Side-chain substitutions in a minibinder against FliS

The starting design is a 63-residue minibinder with four helices, modelled against the helical flagellar secretion chaperone FliS from Paenibacillaceae. The structures here are computed, so read every effect on binding as a prediction, not a measurement.

Target sequence: MASQNISAYQSYQKNKYETASPHRLILMLYNGAVQYAMRAQRAIQSGDVKETNQYIQKTQAILYELISSLNEKEGGELARNLKNLYLYIIDRLIQANIKKNPDYIEEIIGHLNELKSAWEQIGKEVSLG

Starting binder: MSIKGKFMAEAEASGMSEAEFFEKMASAAAGNLSDERKERFKALIEEFKKDNGLTDEEVASLN

The binder's first two helices lay Ile3, Phe7, Phe21, Phe22 and Met25 over a hydrophobic patch that includes the target's Leu78, Leu82, Leu85 and Ile122. Its third helix sets Phe41, Leu44 and Ile45 against a second patch around target Leu25 and Leu29, flanked by salt bridges from binder Arg40 to Glu65 and from binder Glu47 and Asp51 to Lys58. The short fourth helix reaches target Met28. Each mutant is made from, and compared with, the best design so far, which I call the parent sequence. Substitutions always refer to the binder.

E39Y replaces a glutamate in the third helix that has no stable contact with FliS. Predicted binding is unchanged. The tyrosine finds no lasting partner either, and an aromatic ring presumably has little to offer where it cannot settle against the target.

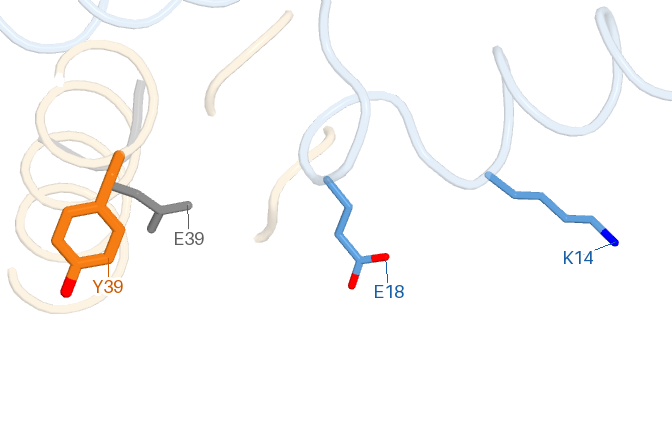
E39Y near target Lys14 and Glu18, with the old side chain in gray, the new one in orange and target residues in blue. These views use one predicted model apiece and draw its polar contacts as dashes; the text goes by what most predictions agree on, which may be fewer bonds.

E18R and A29G come together in the second helix, where Glu18 only grazes target Gln121 and Ala29 rests on target Trp119. The modelled interface is about as good as before. Arg18 merely brushes Gln121 and Glu125, while Gly29 gives up the tryptophan contact and makes a backbone hydrogen bond to target Ser69. The alanine's methyl group appears dispensable, at least in this pairing.

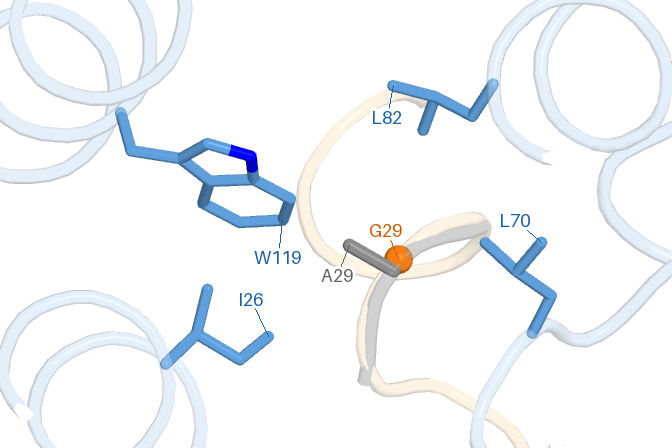
A29G with target Ile26, Leu70, Leu82 and Trp119.

I3M changes a first-helix residue that lies against target Leu85 and His111 and hydrogen-bonds to Glu114 through its backbone. By the model, this mutant is no more or less likely to bind. Methionine keeps only the Leu85 contact, which suggests that a flexible hydrophobic chain covering that leucine is enough here.

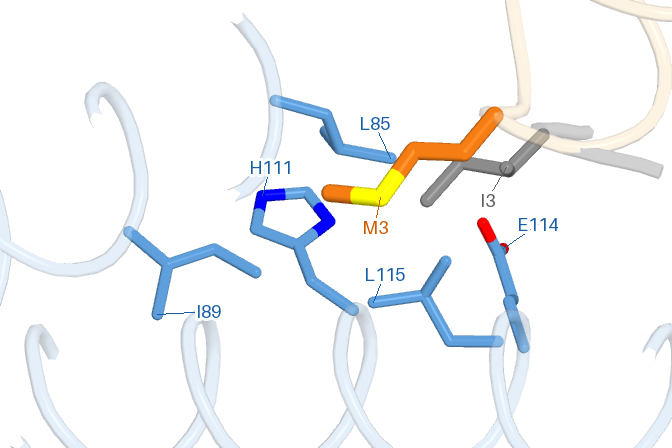
I3M with target Leu85, His111 and Glu114.

V59W puts a much larger side chain in the fourth helix, where valine touches target Met28. There is no clear predicted gain or loss. Tryptophan sits on the same methionine and binder Asn63 joins it, but binder Leu62 leaves target Asn31. The bulk seems to be accommodated without reaching any new partner.

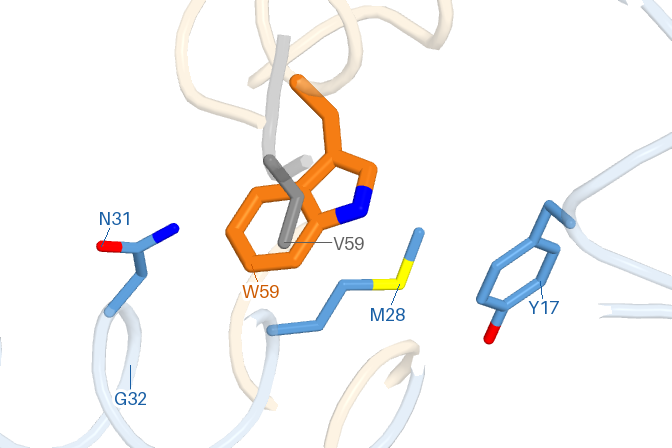
V59W with target Tyr17, Met28 and Asn31.

The next mutant combines F41V and N63H. Phe41 spreads across target Leu25, Ile26, Leu29, Glu65 and Ser69, whereas the terminal Asn63 hardly reaches target Lys116 and Glu120. Predicted binding holds steady. Val41 retains just the two leucines, and His63 stays marginal. Those leucine contacts may be the useful part, or new contacts elsewhere, such as binder Ala30 on target Trp119, may offset the missing ring.

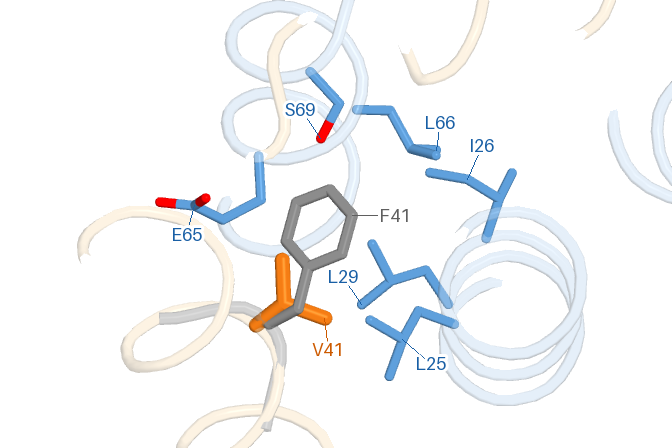
F41V with target Leu25, Ile26, Leu29, Glu65 and Ser69.

L33Y is paired with E57D. Leu33, in the loop after the second helix, leans on target Pro22, and Glu57 in the fourth helix has no consistent partner. Together they are expected neither to help nor to hurt. Tyr33 does extend to target Leu25, and Asp57 forms a salt bridge with target Arg24. Exposed ion pairs compete with water, which may be why this one brings no evident benefit.

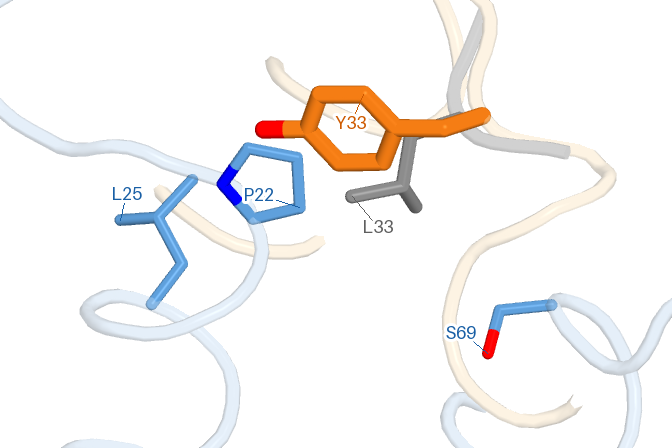
L33Y with target Pro22, Leu25 and Ser69.

E10K reverses the charge of a first-helix residue that hydrogen-bonds to target Asn81. The prediction stays level. Lysine forms a salt bridge with target Glu77 instead, apparently trading one polar contact for another of similar worth.

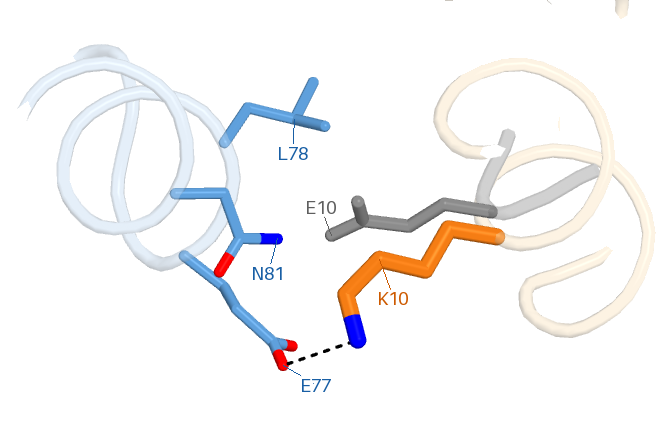
E10K with target Glu77, Leu78 and Asn81.

E10R replaces the same glutamate, still bonded to target Asn81 in the parent sequence. Again, predicted binding is unchanged. Arginine also pairs with target Glu77. Since glutamate, lysine and arginine fare alike, the sign of the charge here seems to matter little.

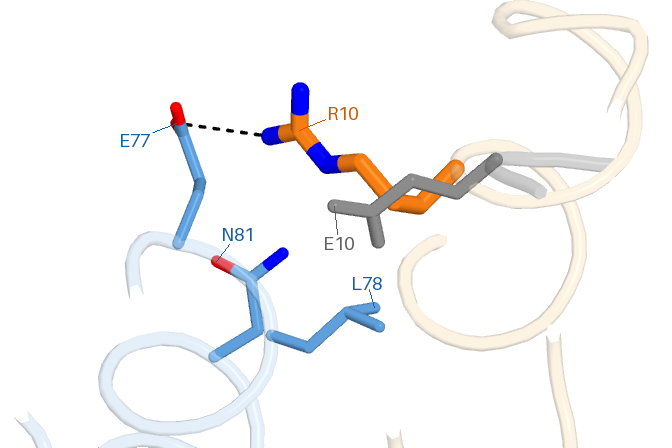
E10R with target Glu77, Leu78 and Asn81.

F22L removes a second-helix ring that lies on target Gln121 and Ile122. The modelled interface neither improves nor deteriorates. Leucine keeps Ile122 and touches Glu125 in place of Gln121, so a hydrophobic side chain on the isoleucine probably suffices, aromatic or not.

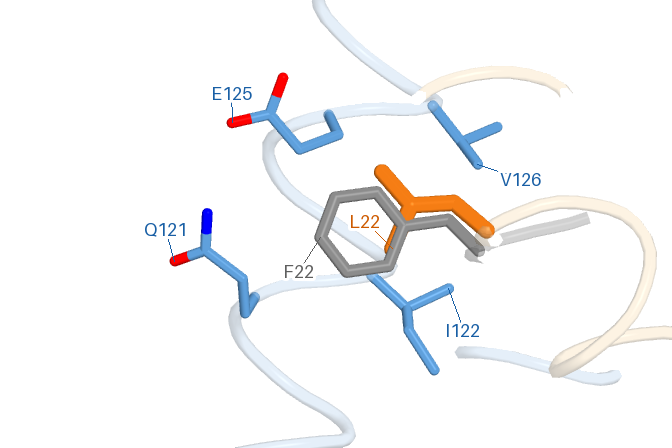
F22L with target Gln121, Ile122 and Glu125.

D56E lengthens an acidic side chain in the fourth helix that rests against target Lys16. It makes no appreciable difference to predicted binding. The glutamate moves over to target Tyr17, keeping the charge and exchanging one neighbor for another.

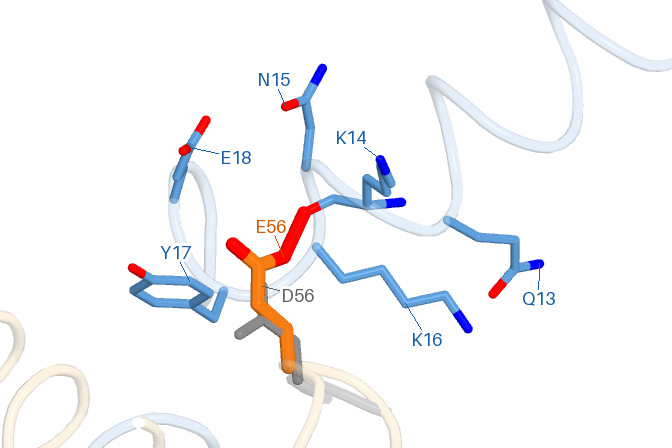
D56E with target Lys16 and Tyr17.

K42L alters a third-helix lysine in contact with target Tyr17. This mutant is about as likely to bind as the parent sequence, by the model. Leucine touches the same ring, plausibly doing what the hydrocarbon part of the lysine already does.

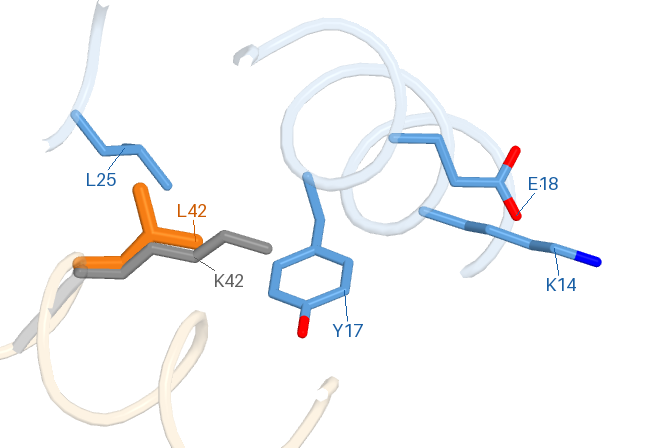
K42L with target Tyr17, Glu18 and Leu25.

K4H and K24Q remove two positive charges, from the first and second helices. Lys4 skims target Gln121, and Lys24 skims target Leu78. The outcome is no real predicted change. His4 only brushes target Ala118, and Gln24 is similarly loose against target Glu74 and Leu78, so neither engages the surface much.

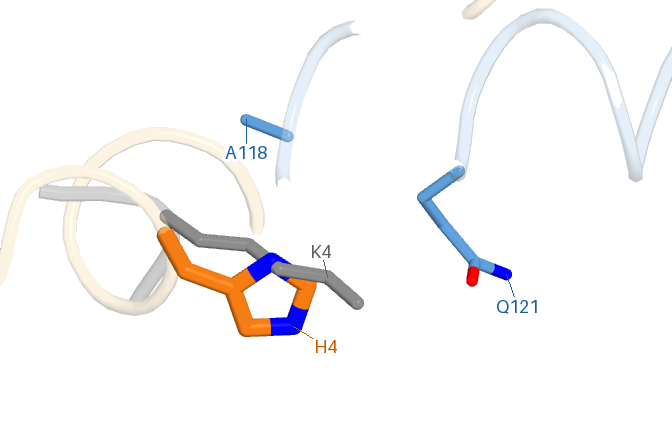
K4H with target Ala118 and Gln121.

L44I shifts the branch point of a third-helix side chain that meets target Leu29 and Glu65. Predicted binding stays where it is. Isoleucine keeps both and adds target Ile62, and the site seems to accept either aliphatic shape. None of the substitutions so far is kept, so the parent sequence is still the starting design.

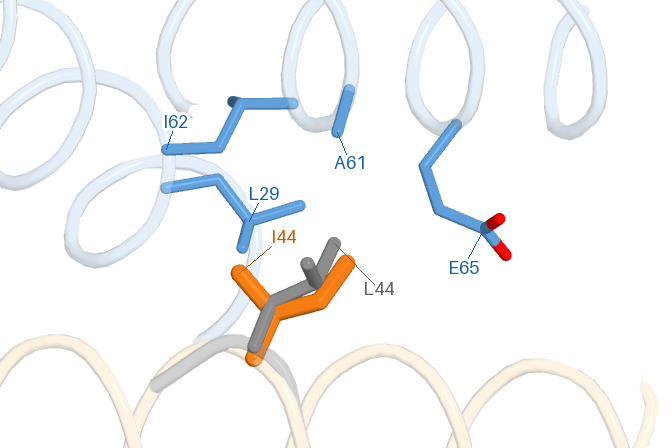
L44I with target Leu29, Ala61, Ile62 and Glu65.

F7W and A29Q enlarge two side chains at once. Phe7, in the first helix, lies on target Leu82, and Ala29 touches target Trp119. The modelled interface improves, and both substitutions go into the parent sequence. Trp7 covers target Leu85 and Leu115 as well as Leu82. Gln29 fits among target Ile26, Leu70 and Trp119, hydrogen-bonding to the side chains of Ser69 and Tyr86 and to the backbone of Leu66.

The likely explanation is a closer fit. The broad indole suits a bed of leucines, and glutamine can fill space that alanine and glycine leave open while finding partners for its amide. That matters because burying a polar group without hydrogen bonds is costly. Neither substitution is tested alone, though, so the credit belongs to the pair.

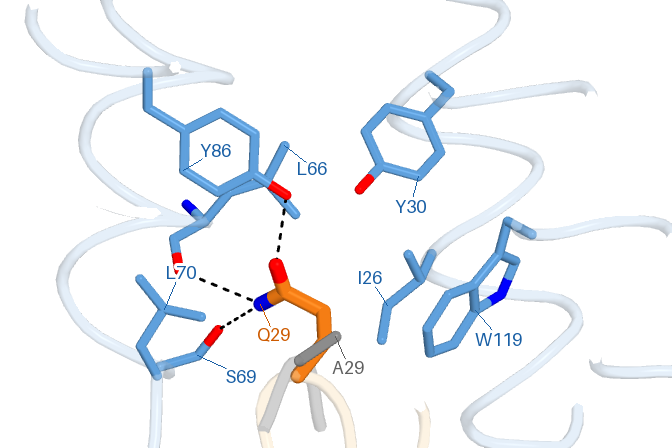
A29Q with target Ile26, Leu66, Ser69, Leu70, Tyr86 and Trp119.

N52Y changes the end of the third helix, where asparagine hydrogen-bonds to target Arg39. The result is a predicted gain, and Tyr52 is carried forward. It gives up the arginine, lies against target Gln35 and Tyr36, and hydrogen-bonds to the backbone of Gln35. Tyrosine probably suits this spot because it covers more surface than asparagine while still offering a polar contact. Unlike the tyrosine tried at position 39, it has a surface to settle on.

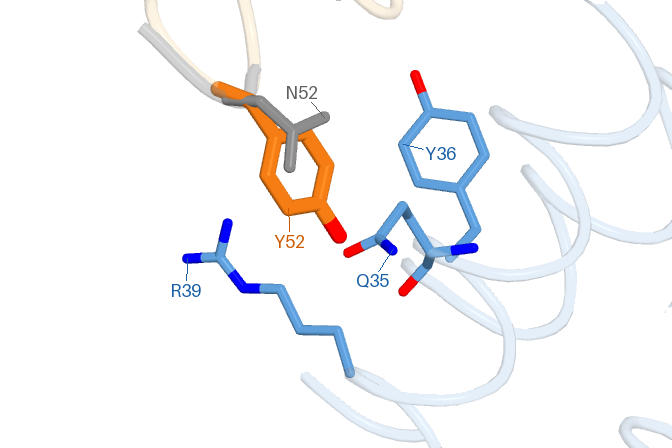
N52Y with target Gln35, Tyr36 and Arg39.

K42Q revisits a lysine that now only grazes target Tyr17, Glu18 and Leu25. Predicted binding is essentially the same. Glutamine makes just a faint contact with Leu25. With leucine also tolerated earlier, this position appears to contribute little.

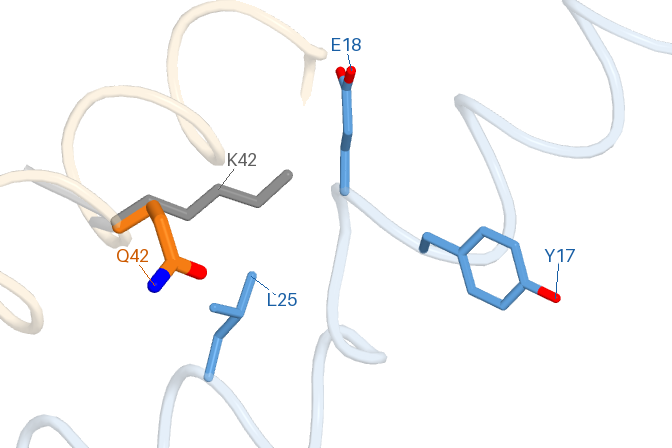
K42Q with target Tyr17, Glu18 and Leu25.

L33Q and L62A replace two loop leucines. Leu33 sits on target Pro22, while Leu62, near the C terminus, now lies against target Asn31 and Gln35 and makes a backbone hydrogen bond to Lys116. The pair is expected to hurt, and the parent sequence keeps both leucines. Gln33 still touches the proline, but Ala62 scarcely reaches Asn31 or Lys116, and binder Arg37 loses a hydrogen bond to target Ser68. Weaker anchoring of the tail could be responsible, as could a polar group in place of a hydrophobic one on the proline. This mutant cannot separate the two.

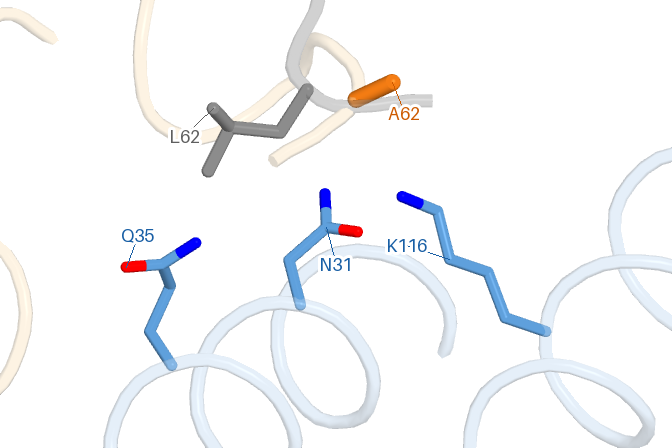
L62A with target Asn31, Gln35 and Lys116.

K4V changes a first-helix lysine that, in the current parent sequence, lies against target Glu114 and hydrogen-bonds to it through the backbone. Predicted binding is greatly improved, and this mutant becomes the parent sequence. Valine makes the same contacts as lysine, so these do not explain the size of the gain. Elsewhere, binder Ser2 comes onto target Glu114, binder Ser27 onto Glu74 and binder Gln29 onto Leu66, while binder Glu10 no longer sits close to the like charge of target Glu77. A compact hydrophobic residue may let the first two helices seat better, but that is a guess. Histidine gave no such benefit, although it was tried on an earlier parent and alongside K24Q.

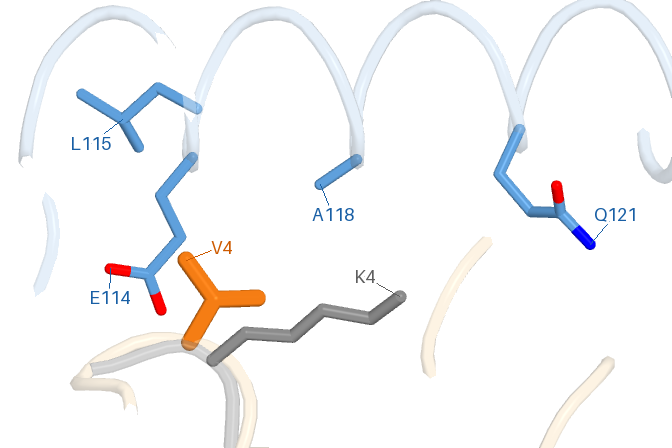
K4V with target Glu114, Leu115, Ala118 and Gln121.

M25L replaces a second-helix methionine that contacts target Leu78 and Ala118. The modelled interface is no better or worse, so methionine stays. Leucine shifts to target Leu82 and Ile122, apparently an even exchange within the same hydrophobic patch.

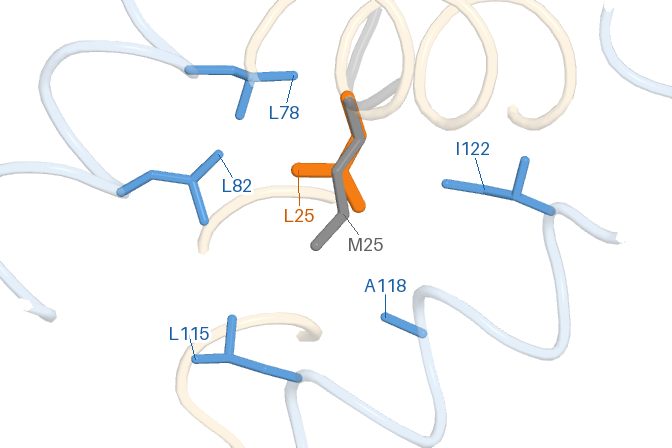
M25L with target Leu78, Leu82, Ala118 and Ile122.

The best design overall is therefore the start plus K4V, F7W, A29Q and N52Y. By the model it is far more likely to bind than the starting design, and its interface is predicted with confidence.

Final binder: MSIVGKWMAEAEASGMSEAEFFEKMASAQAGNLSDERKERFKALIEEFKKDYGLTDEEVASLN

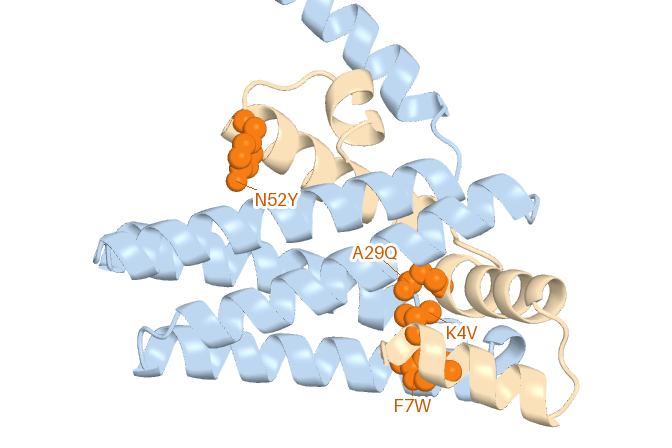
The whole final complex, with the target in pale blue, the binder in pale orange and the side chains that differ from the start as orange spheres.

For this target, the predictions favor hydrophobic coverage of both patches, supported by well-placed hydrogen bonds. Binder positions 3, 7, 21, 22 and 25 cover the patch around target Leu78, Leu82, Leu85 and Ile122, and positions 41, 44 and 45 cover the one around target Leu25 and Leu29. The hydrophobic alternatives tried at 3, 22, 25, 41 and 44 are tolerated, so exact shape there seems flexible. The clearest preferences are for valine at 4, beside target Glu114, and tyrosine at 52, against target Gln35 and Tyr36. Tryptophan at 7 and glutamine at 29 are favored as a pair, the first spanning target leucines and the second reaching the polar groups of target Ser69 and Tyr86.

The predictions argue against making position 33 polar while trimming position 62, so leucine at both is the safer choice. They also give little reason to add bulk where it meets nothing new, as at 39 and 59, or to count on extra surface salt bridges from 10 and 57.